# A nanobody against a CRM domain

A glutamate on one helix of the target, ringed by hydrogen bonds from the starting nanobody, is the most distinctive residue of this site. The target is a CRM domain-containing protein from Pseudomonadota. Every structure and every verdict on binding here comes from computation, not from experiment.

Target sequence: MNPIEKKKLKAQAHPLKPVVMIGQSGLTPAVLKEINVALDAHELIKVKIRAERDERTVISEQICTETQAELVQSVGQVAVIYRKNPKK

Starting nanobody: QVQLQESGGGLVQAGGSLRLSCAASGHTSSLGFMGWFRQAPGKEREFVGAINLSSGSTSYADSVKDRFTISRDNAKNTVYLEMNNLKPEDTAVYYCAAAPKLLGTLRRPESYDYWGQGTQVTVSS

Structure prediction before any mutation:
């Protein structure tokens, strides 16, 4: 993702609310399925990760690896991720 | 199959330092995460810290944060636990663990598929 695309996505993400929450059980198969459905529907989503900072970093990395999404931004407990749905 | 072998344990005085190693062998290209757990007598196995082998990102238990550091040497398929400012309560058998990917949380033993045999760390006062 080039810097121009990233800046545009950050602006588009600003008014969004988190659509997926990750709690103490971490990145479970059910949560991962929920993230994939949300990415297919919206392409650009916010995920709230209720974990300490260092664990949040590891979880957000794994989300992107497993879903093939790109990390756009991290602000506090919220990760902004993007995956193009070519069928849209 | 993956085999894990810890080394570097021993006796050290309080305030001292020790470096543990965990060498992975076998089908190591499949591994995504490695971590350290410890178990003192009569206690449950406790999370110490873990590392994402791809990114190098680490996470630690609160009790060891700022004193312990995990690092990796990808060429040797080895992770290290650098333990500084050791305390008597750090006395335990230290286990290396590994998993192909993160399912759930890094902090639970159930998230890891492979385990070493453990190395004893004893911190005297």
């Amino acid at each position: 993702m080039n810097p121009i695309e990233k800046k545009k996505l950050k602006a588009q993400a600003h008014p969004l609310k988190p659509v997926v929450m990750i709690g103490q059980s971490g990145l479970t198969p059910a949560v991962l399925k929920e993230i994939n459905v949300a990415l297919d529907a919206h392409e650009l989503i916010k995920v709230k990760i209720r974990a300490e900072r260092d664990e949040r970093t590891v979880i957000s990395e794994q989300i992107c690896t497993e879903t093939q999404a790109e990390l756009v931004q991290s602000v506090g407990q919220v990760a902004v991720i993007y995956r193009k749905n070519p069928k849209k | 199959q993956v085999q894990l072998q810890e080394s570097g344990g021993g006796l050290v005085q309080a305030g001292g330092s020790l470096r543990l190693s965990c060498a992975a062998s076998g089908h190591t290209s499949s591994l995504g995460f490695m971590g350290w757990f410890r178990q003192a007598p009569g206690k449950e196995r406790e999370f110490v810290g873990a590392i994402n082998l791809s990114s190098g990102s680490t996470s630690y238990a609160d009790s060891v944060k700022d004193r312990f550091t995990i690092s990796r040497d990808n060429a040797k398929n080895t992770v290290y636990l650098e333990m500084n400012n050791l305390k008597p309560e750090d006395t335990a058998v230290y286990y290396c663990a590994a998993a192909p990917k993160l399912l759930g949380t890094l902090r639970r033993p159930e998230s890891y598929d492979y385990w070493g045999q453990g190395t004893q760390v004893t911190v005297s006062s």

Numbering runs sequentially along each chain rather than following an antibody scheme. The glutamate is the target's Glu61, met by the binder's Asn52, Ser55 and Ser57 in CDR2. On the same helix, the target's Asp54 hydrogen-bonds to the binder's Ser59, its Glu55 to Thr105, and its Val58 lies against Phe33 and Leu106. The binder's Arg107 also forms a salt bridge with Glu55, while its Gly104 pairs backbones with Leu27 in a target loop.

Each trial makes replacements in the parent sequence, the best binder so far, and is compared with it.

## The helix face around Val58

Trial 1 changes phenylalanine 33 to histidine and serine 59 to asparagine. It scores far below the parent sequence, with no reliable docking. Phe33, in CDR1, packs against the target's Val58 and Gln62, which a more polar ring may cover poorly. Asparagine may also be too long to copy serine's hydrogen bond to the target's Asp54.

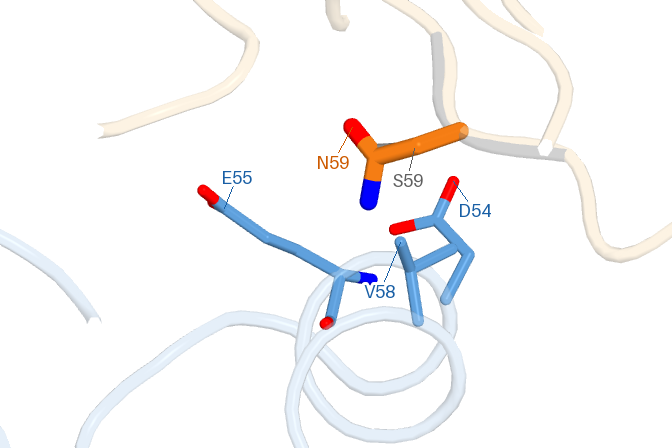
Serine 59 to asparagine, overlaid on the earlier pose near the target's Asp54, Glu55 and Val58, with the old side chain gray, the new one orange and target residues blue. Here and below, any dashes link polar atoms that lie close in one sampled model; the text goes by what most predictions agree on, which may be fewer bonds.

Trial 2 combines phenylalanine 33 to histidine with leucine 106 to tyrosine, in CDR3. Computed binding goes down sharply, and the model finds no convincing pose. Both original residues touch the target's Val58, so the replacements may bring polar atoms onto a nonpolar patch. Histidine is common to both trials so far, though never tested alone.

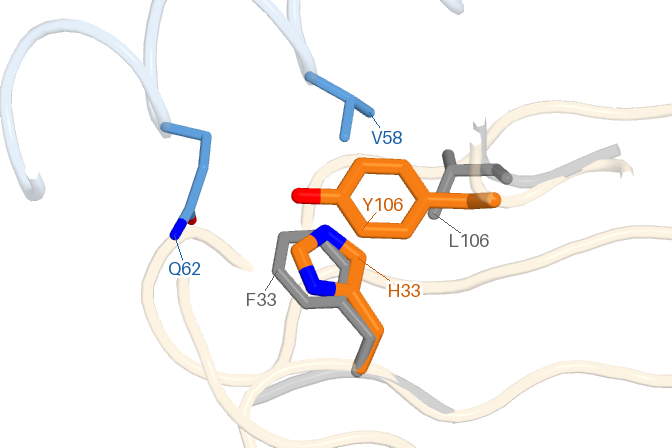
Leucine 106 to tyrosine and phenylalanine 33 to histidine, overlaid on the earlier pose beside the target's Val58 and Gln62.

## The carboxylates of Glu55 and Glu61

Trial 3 takes asparagine 52 to phenylalanine and arginine 107 to tryptophan. The pair is predicted to be very harmful, leaving the binder's placement uncertain. Phenylalanine cannot hydrogen-bond to the target's Glu61, and tryptophan has no charge to offer its Glu55, so both carboxylates plausibly lose a partner.

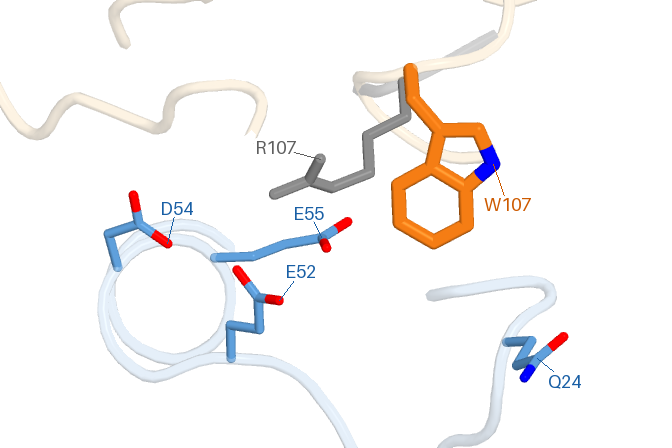
Arginine 107 to tryptophan, overlaid on the earlier pose near the target's Gln24, Glu52, Asp54 and Glu55.

Trial 4 changes asparagine 52 to arginine and leucine 106 to phenylalanine. Predicted affinity rises, and this becomes the parent sequence. Where asparagine made a hydrogen bond, Arg52 packs along the target's Glu61, forms a salt bridge with it and hydrogen-bonds to its Thr65. Phe106 keeps the contact with the target's Val58 and extends it to Glu55. Either gain could explain the result.

The binder's CDR3 also adjusts. Leu102 trades packing on the target's Gln62 for a backbone hydrogen bond, and Leu103 reaches the target's Leu32. Thr105 gives up the target's Glu55 and pairs backbones with its Ser25.

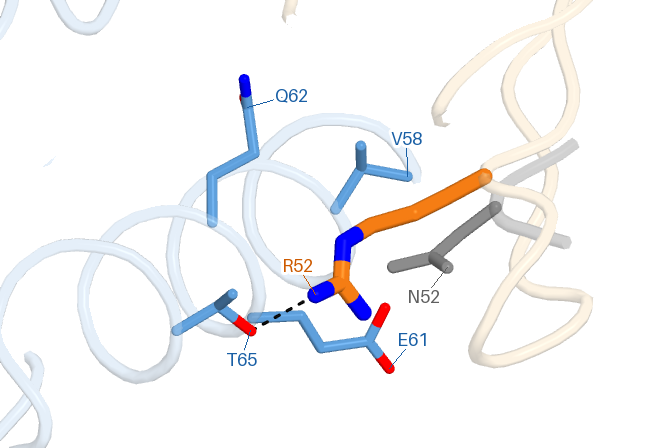
Asparagine 52 to arginine, with the target's Val58, Glu61, Gln62 and Thr65.

Trial 5, serine 57 to isoleucine with arginine 107 to tyrosine, is predicted to destabilize the complex severely. No dependable pose emerges. Isoleucine lacks the hydroxyl that meets the target's Glu61, and tyrosine cannot make the salt bridge to its Glu55. As in trial 3, lost polar partners are the likely cost.

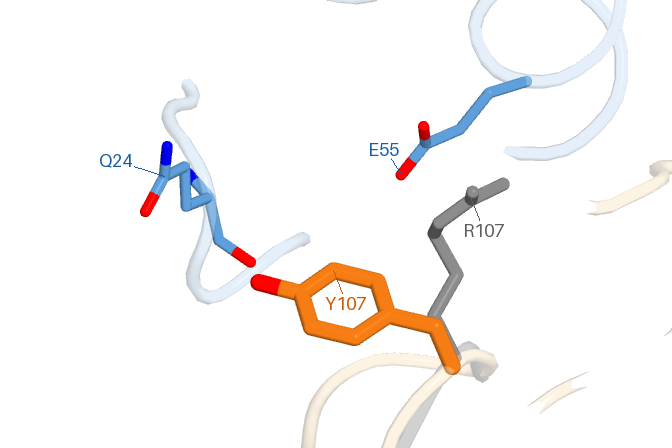
Arginine 107 to tyrosine, overlaid on the earlier pose by the target's Gln24 and Glu55.

## CDR3 and the neighboring CDR1 and CDR2 contacts

In trial 6, threonine 105 to valine and phenylalanine 106 to isoleucine score far below the parent sequence. Val105 packs on the target's Ser25 instead of pairing backbones with it, while Ile106 still touches its Glu55 and Val58. The binder's Arg52 gains a hydrogen bond to the backbone of the target's Glu61, but Leu102 loses its bond to the target's Gln62 and Leu103 leaves Pro29. This suggests that CDR3 sits less well as a whole.

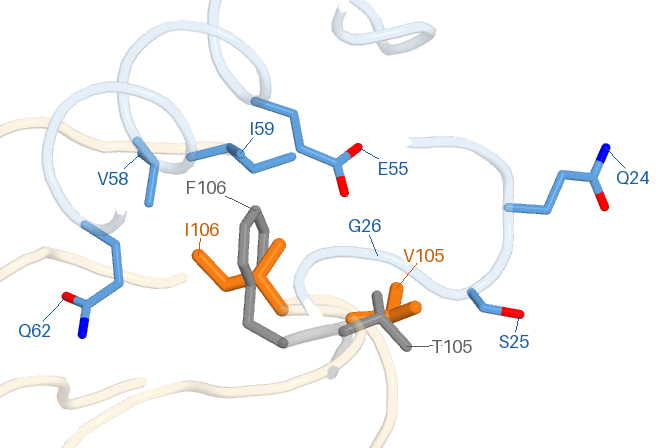
Threonine 105 to valine and phenylalanine 106 to isoleucine, near the target's Ser25, Glu55 and Val58.

Trial 7 changes arginine 52 to tyrosine and serine 59 to lysine. Predicted affinity falls steeply, and the docking is unresolved. Tyrosine gives up the salt bridge to the target's Glu61. Lysine complements the charge of the target's Asp54, but may be too long for the space that serine occupies.

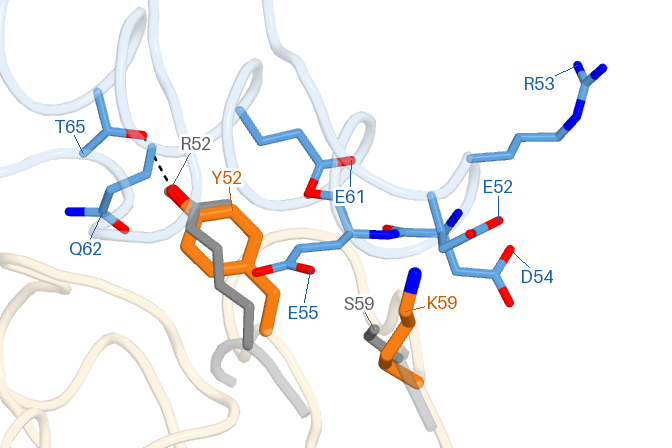
Arginine 52 to tyrosine and serine 59 to lysine, near the target's Asp54, Glu61 and Thr65.

Trial 8 introduces phenylalanine 33 to proline and leucine 103 to proline. These are predicted to be very harmful, and no pose is trustworthy. In the parent sequence, Leu103 lies against the target's Leu27, Pro29, Leu32 and Glu66, and Phe33 covers its Val58 and Gln62. Proline offers less reach and restricts the backbone, so both packing and loop shape may suffer.

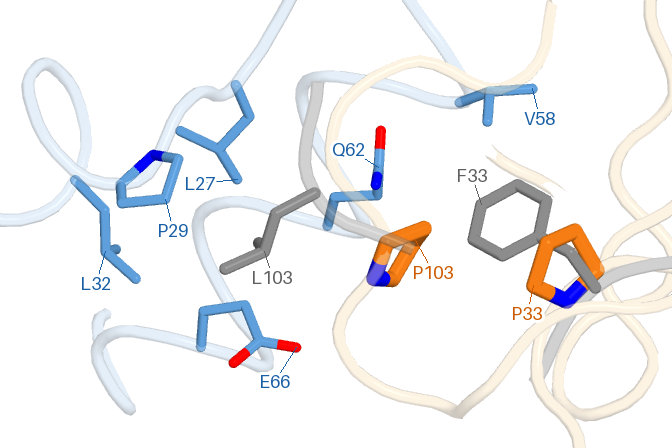
Leucine 103 to proline and phenylalanine 33 to proline, overlaid on the earlier pose with the target's Leu27, Pro29, Leu32 and Val58.

With arginine 52 to serine and lysine 101 to histidine in trial 9, computed binding goes far down. Ser52 hydrogen-bonds to the target's Glu61 but no longer reaches its Thr65. His101, in CDR3, packs on and hydrogen-bonds to the target's Glu66, where lysine formed a salt bridge. Hydrogen bonds appear to be a poor exchange for these charge pairs taken together.

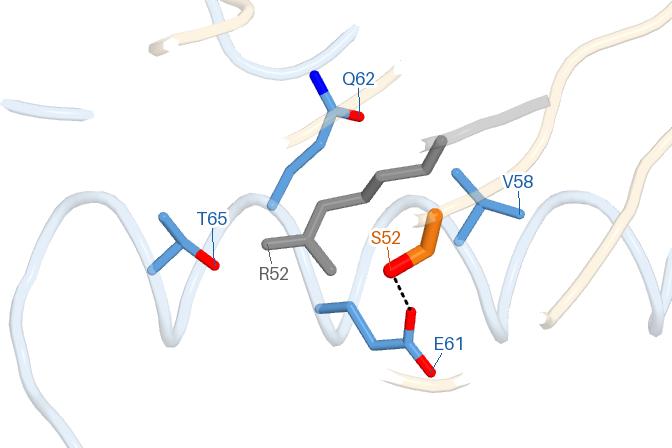
Arginine 52 to serine, with the target's Val58, Glu61, Gln62 and Thr65.

Trial 10 pairs phenylalanine 33 to isoleucine with serine 55 to valine. It scores far lower and yields no credible complex. Isoleucine is nonpolar, but may not span the target's Val58 and Gln62 as the flat ring does. Valine also removes a hydrogen bond to the target's Glu61, and the two effects cannot be separated.

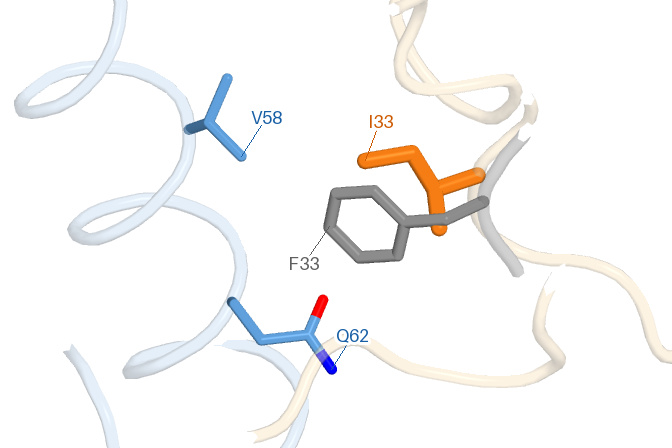
Phenylalanine 33 to isoleucine, beside the target's Val58 and Gln62.

## The helix near Asp54 and the adjoining loop

Trial 11 changes serine 59 to glycine and arginine 107 to isoleucine. A large destabilization is predicted, with no settled binding mode. Glycine has no side chain for the target's Asp54, and isoleucine has no charge for its Glu55, probably leaving this acidic stretch poorly matched.

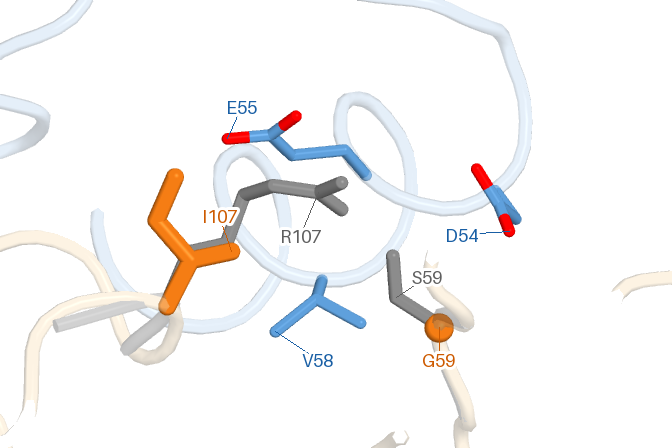
Serine 59 to glycine and arginine 107 to isoleucine, overlaid on the earlier pose near the target's Asp54, Glu55 and Val58.

Trial 12, serine 59 to tyrosine with leucine 102 to glutamine, scores below the parent sequence. Tyr59 packs on the target's Asp54 without serine's hydrogen bond, and Gln102 only grazes its Gln62. The binder shifts, perhaps to accommodate the ring. Its Thr105 and Phe106 gain contacts around the target's Asp54 and Glu55. However, its Phe33 leaves the target's Gln62, and its Arg52 loses both the packing on Glu61 and the bond to Thr65.

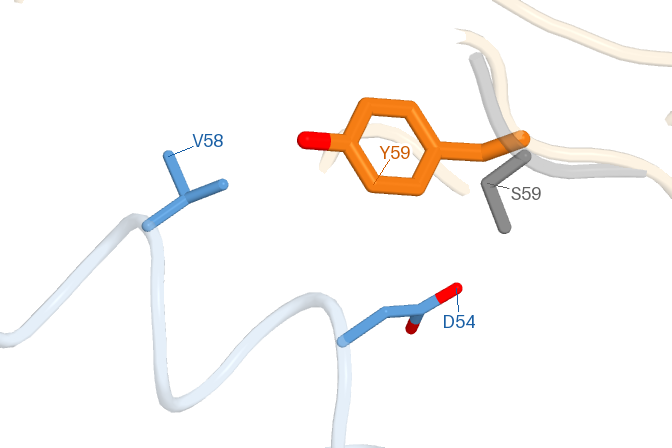
Serine 59 to tyrosine by the target's Asp54 and Val58, with the old binder overlaid on the new pose.

Trial 13 takes threonine 105 to serine and aspartate 113 to valine. The pair is predicted to be helpful and is carried forward. Ser105 keeps the backbone hydrogen bond to the target's Ser25, and position 113, also in CDR3, has no lasting target contact before or after. The contacts therefore do not explain the gain, although removing a negative charge might suit an acidic site.

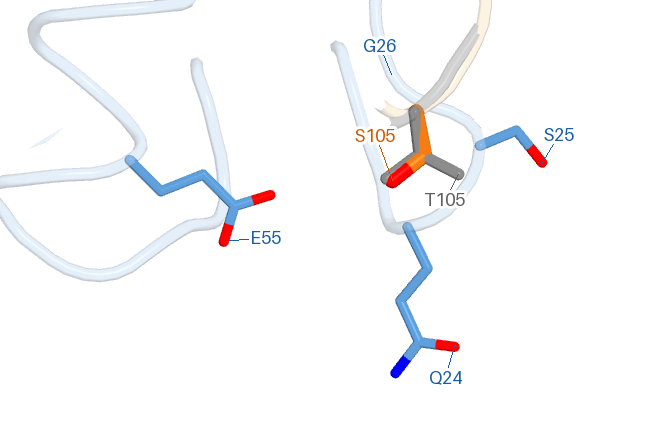
Threonine 105 to serine, with the target's Gln24, Ser25, Gly26 and Glu55.

## CDR2 around Glu61

In trial 14, arginine 52 to lysine and serine 57 to valine make predicted affinity fall sharply. Lys52 still packs on the target's Glu61 and hydrogen-bonds to its Thr65, but the salt bridge is gone. Val57 trades serine's hydrogen bond for packing on the target's Thr57, Val58 and Glu61. That nonpolar contact may not make up for the carboxylate's lost partners.

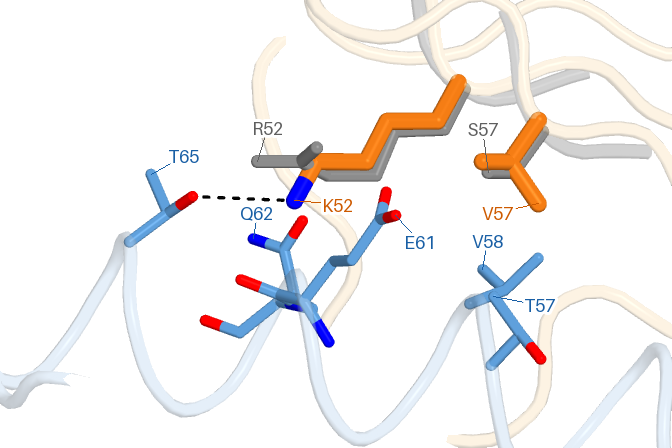
Arginine 52 to lysine and serine 57 to valine, with the target's Thr57, Val58, Glu61 and Thr65.

Trial 15 combines arginine 52 to lysine with serine 55 to tyrosine. Computed binding goes up, giving a new parent sequence. Lys52 again lacks the salt bridge, but packs on the target's Glu61 and Gln62 and bonds to its Thr65. Tyr55 lies against that glutamate instead of hydrogen-bonding to it.

Since trials 14 and 15 share the lysine, their difference comes from the binder's positions 55 and 57. A reasonable inference is that Glu61 accepts a ring at 55 while still needing the hydroxyl at 57.

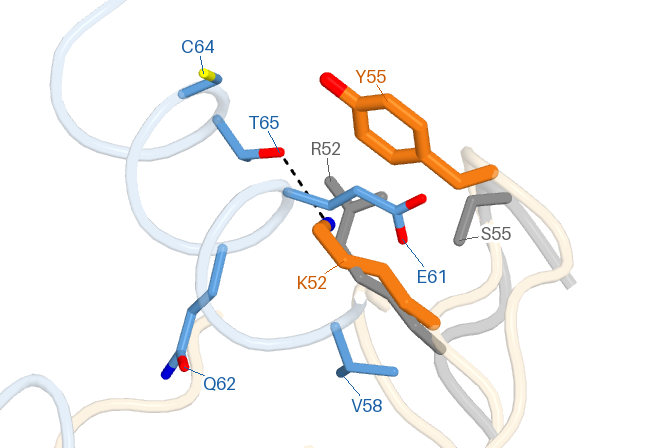
Arginine 52 to lysine and serine 55 to tyrosine, with the target's Glu61, Gln62, Cys64 and Thr65.

Trial 16 changes phenylalanine 33 to leucine and tyrosine 55 to leucine. It is predicted to destabilize the complex greatly, and the model cannot place the binder with confidence. The rings rest on the target's Val58 and Gln62, and on its Glu61, respectively. Leucine keeps a nonpolar surface but may not reproduce their broad, flat contact.

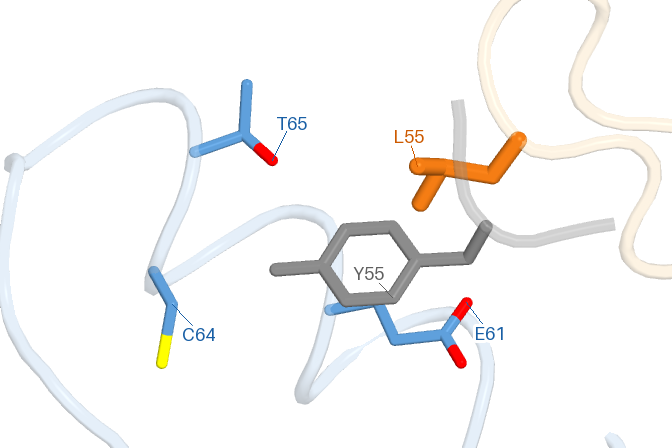
Tyrosine 55 to leucine, near the target's Glu61, Cys64 and Thr65.

Trial 17, serine 57 to proline with lysine 101 to valine, scores far below the parent sequence. Pro57 packs on the target's Thr57 and Val58 but gives up the hydrogen bond to Glu61. Val101 scarcely reaches the target's Glu66, losing lysine's salt bridge and packing, and the binder's Leu103 also leaves that residue. Again, uncompensated glutamates are a plausible cause.

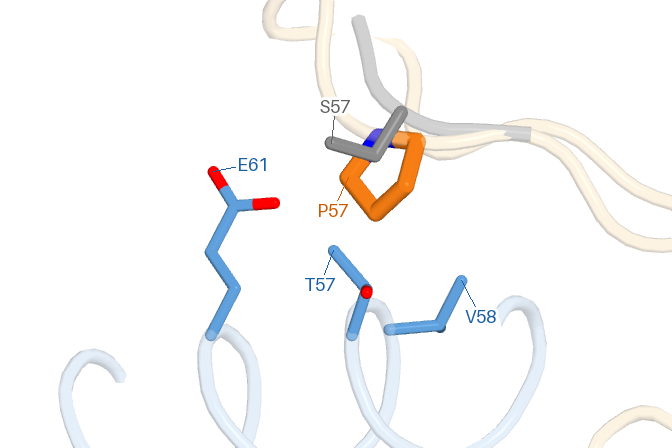
Serine 57 to proline, with the target's Thr57, Val58 and Glu61.

## Phe106 and the Leu27 loop

Trial 18 changes serine 57 to threonine and phenylalanine 106 to methionine. Computed binding goes down steeply, with no clear docking. Threonine retains a hydroxyl, but its methyl group may hinder the approach to the target's Glu61. Flexible methionine may cover the target's Glu55 and Val58 less well than the ring.

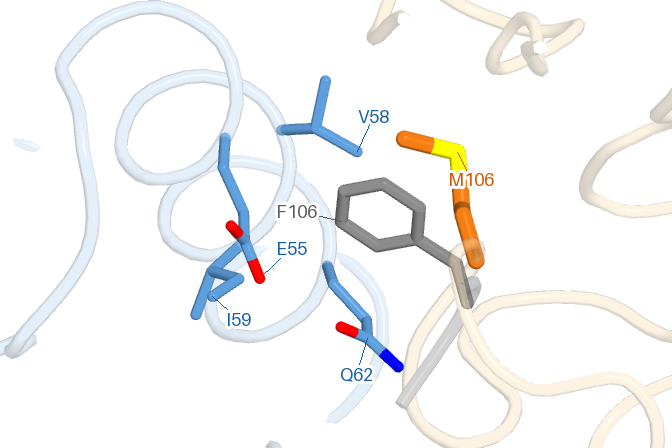
Phenylalanine 106 to methionine, overlaid on the earlier pose with the target's Glu55, Val58, Ile59 and Gln62.

Trial 19 takes glycine 104 to tyrosine and phenylalanine 106 to leucine. The replacements are predicted to be very harmful, and no reliable pose remains. Gly104 pairs backbones with the target's Leu27, a close approach that a bulky ring could block. Leu106 packed on the target's Val58 in the starting design, which makes the tyrosine the likelier cause.

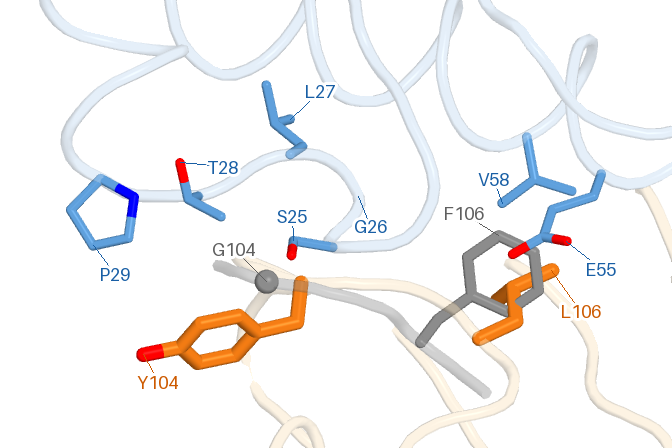
Glycine 104 to tyrosine and phenylalanine 106 to leucine, near the target's Ser25, Leu27, Pro29, Glu55 and Val58.

## What the target wants

The best design comes from trial 15. It scores far above the start and has a confidently predicted interface. Its replacements are asparagine 52 to lysine, serine 55 to tyrosine, threonine 105 to serine, leucine 106 to phenylalanine and aspartate 113 to valine.

Final nanobody: QVQLQESGGGLVQAGGSLRLSCAASGHTSSLGFMGWFRQAPGKEREFVGAIKLSYGSTSYADSVKDRFTISRDNAKNTVYLEMNNLKPEDTAVYYCAAAPKLLGSFRRPESYVYWGQGTQVTVSS

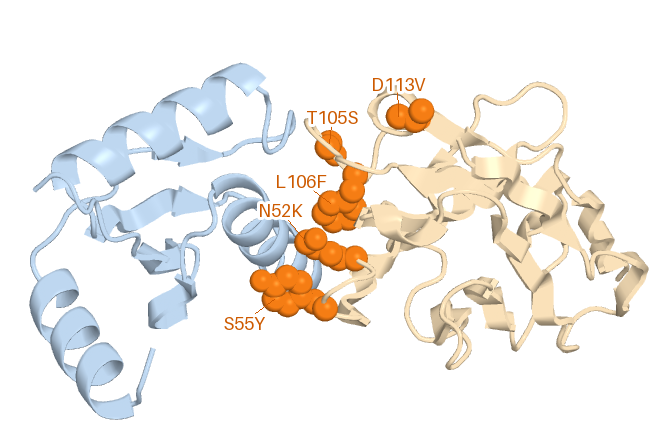
The final complex, with the target pale blue, the binder pale orange and side chains that differ from the start as orange spheres.

The predictions favor aromatic cover over the middle of the target's helix, with the binder's Phe33 and Phe106 on Val58 and its Tyr55 on Glu61. Around the acidic residues they favor polar partners of suitable length. Binder position 52 does best with a long, basic side chain that reaches past the target's Glu61 to Thr65. The binder's small Ser57 and Ser59 hydrogen-bond to the target's Glu61 and Asp54, while its Lys101 and Arg107 form salt bridges with Glu66 and Glu55.

At the target's loop, the predictions favor Gly104 and Ser105 in the binder, pairing backbones with Leu27 and Ser25. Beside them, the binder's Leu103 covers the target's Pro29 and Leu32.

Because the replacements come in pairs, these preferences are inferences. The patterns to avoid are loss of the ring at binder position 33, an aromatic or very short residue at 52, replacement of serine at 57 or 59, loss of positive charge at 101 or 107, proline at 103 and bulk at 104.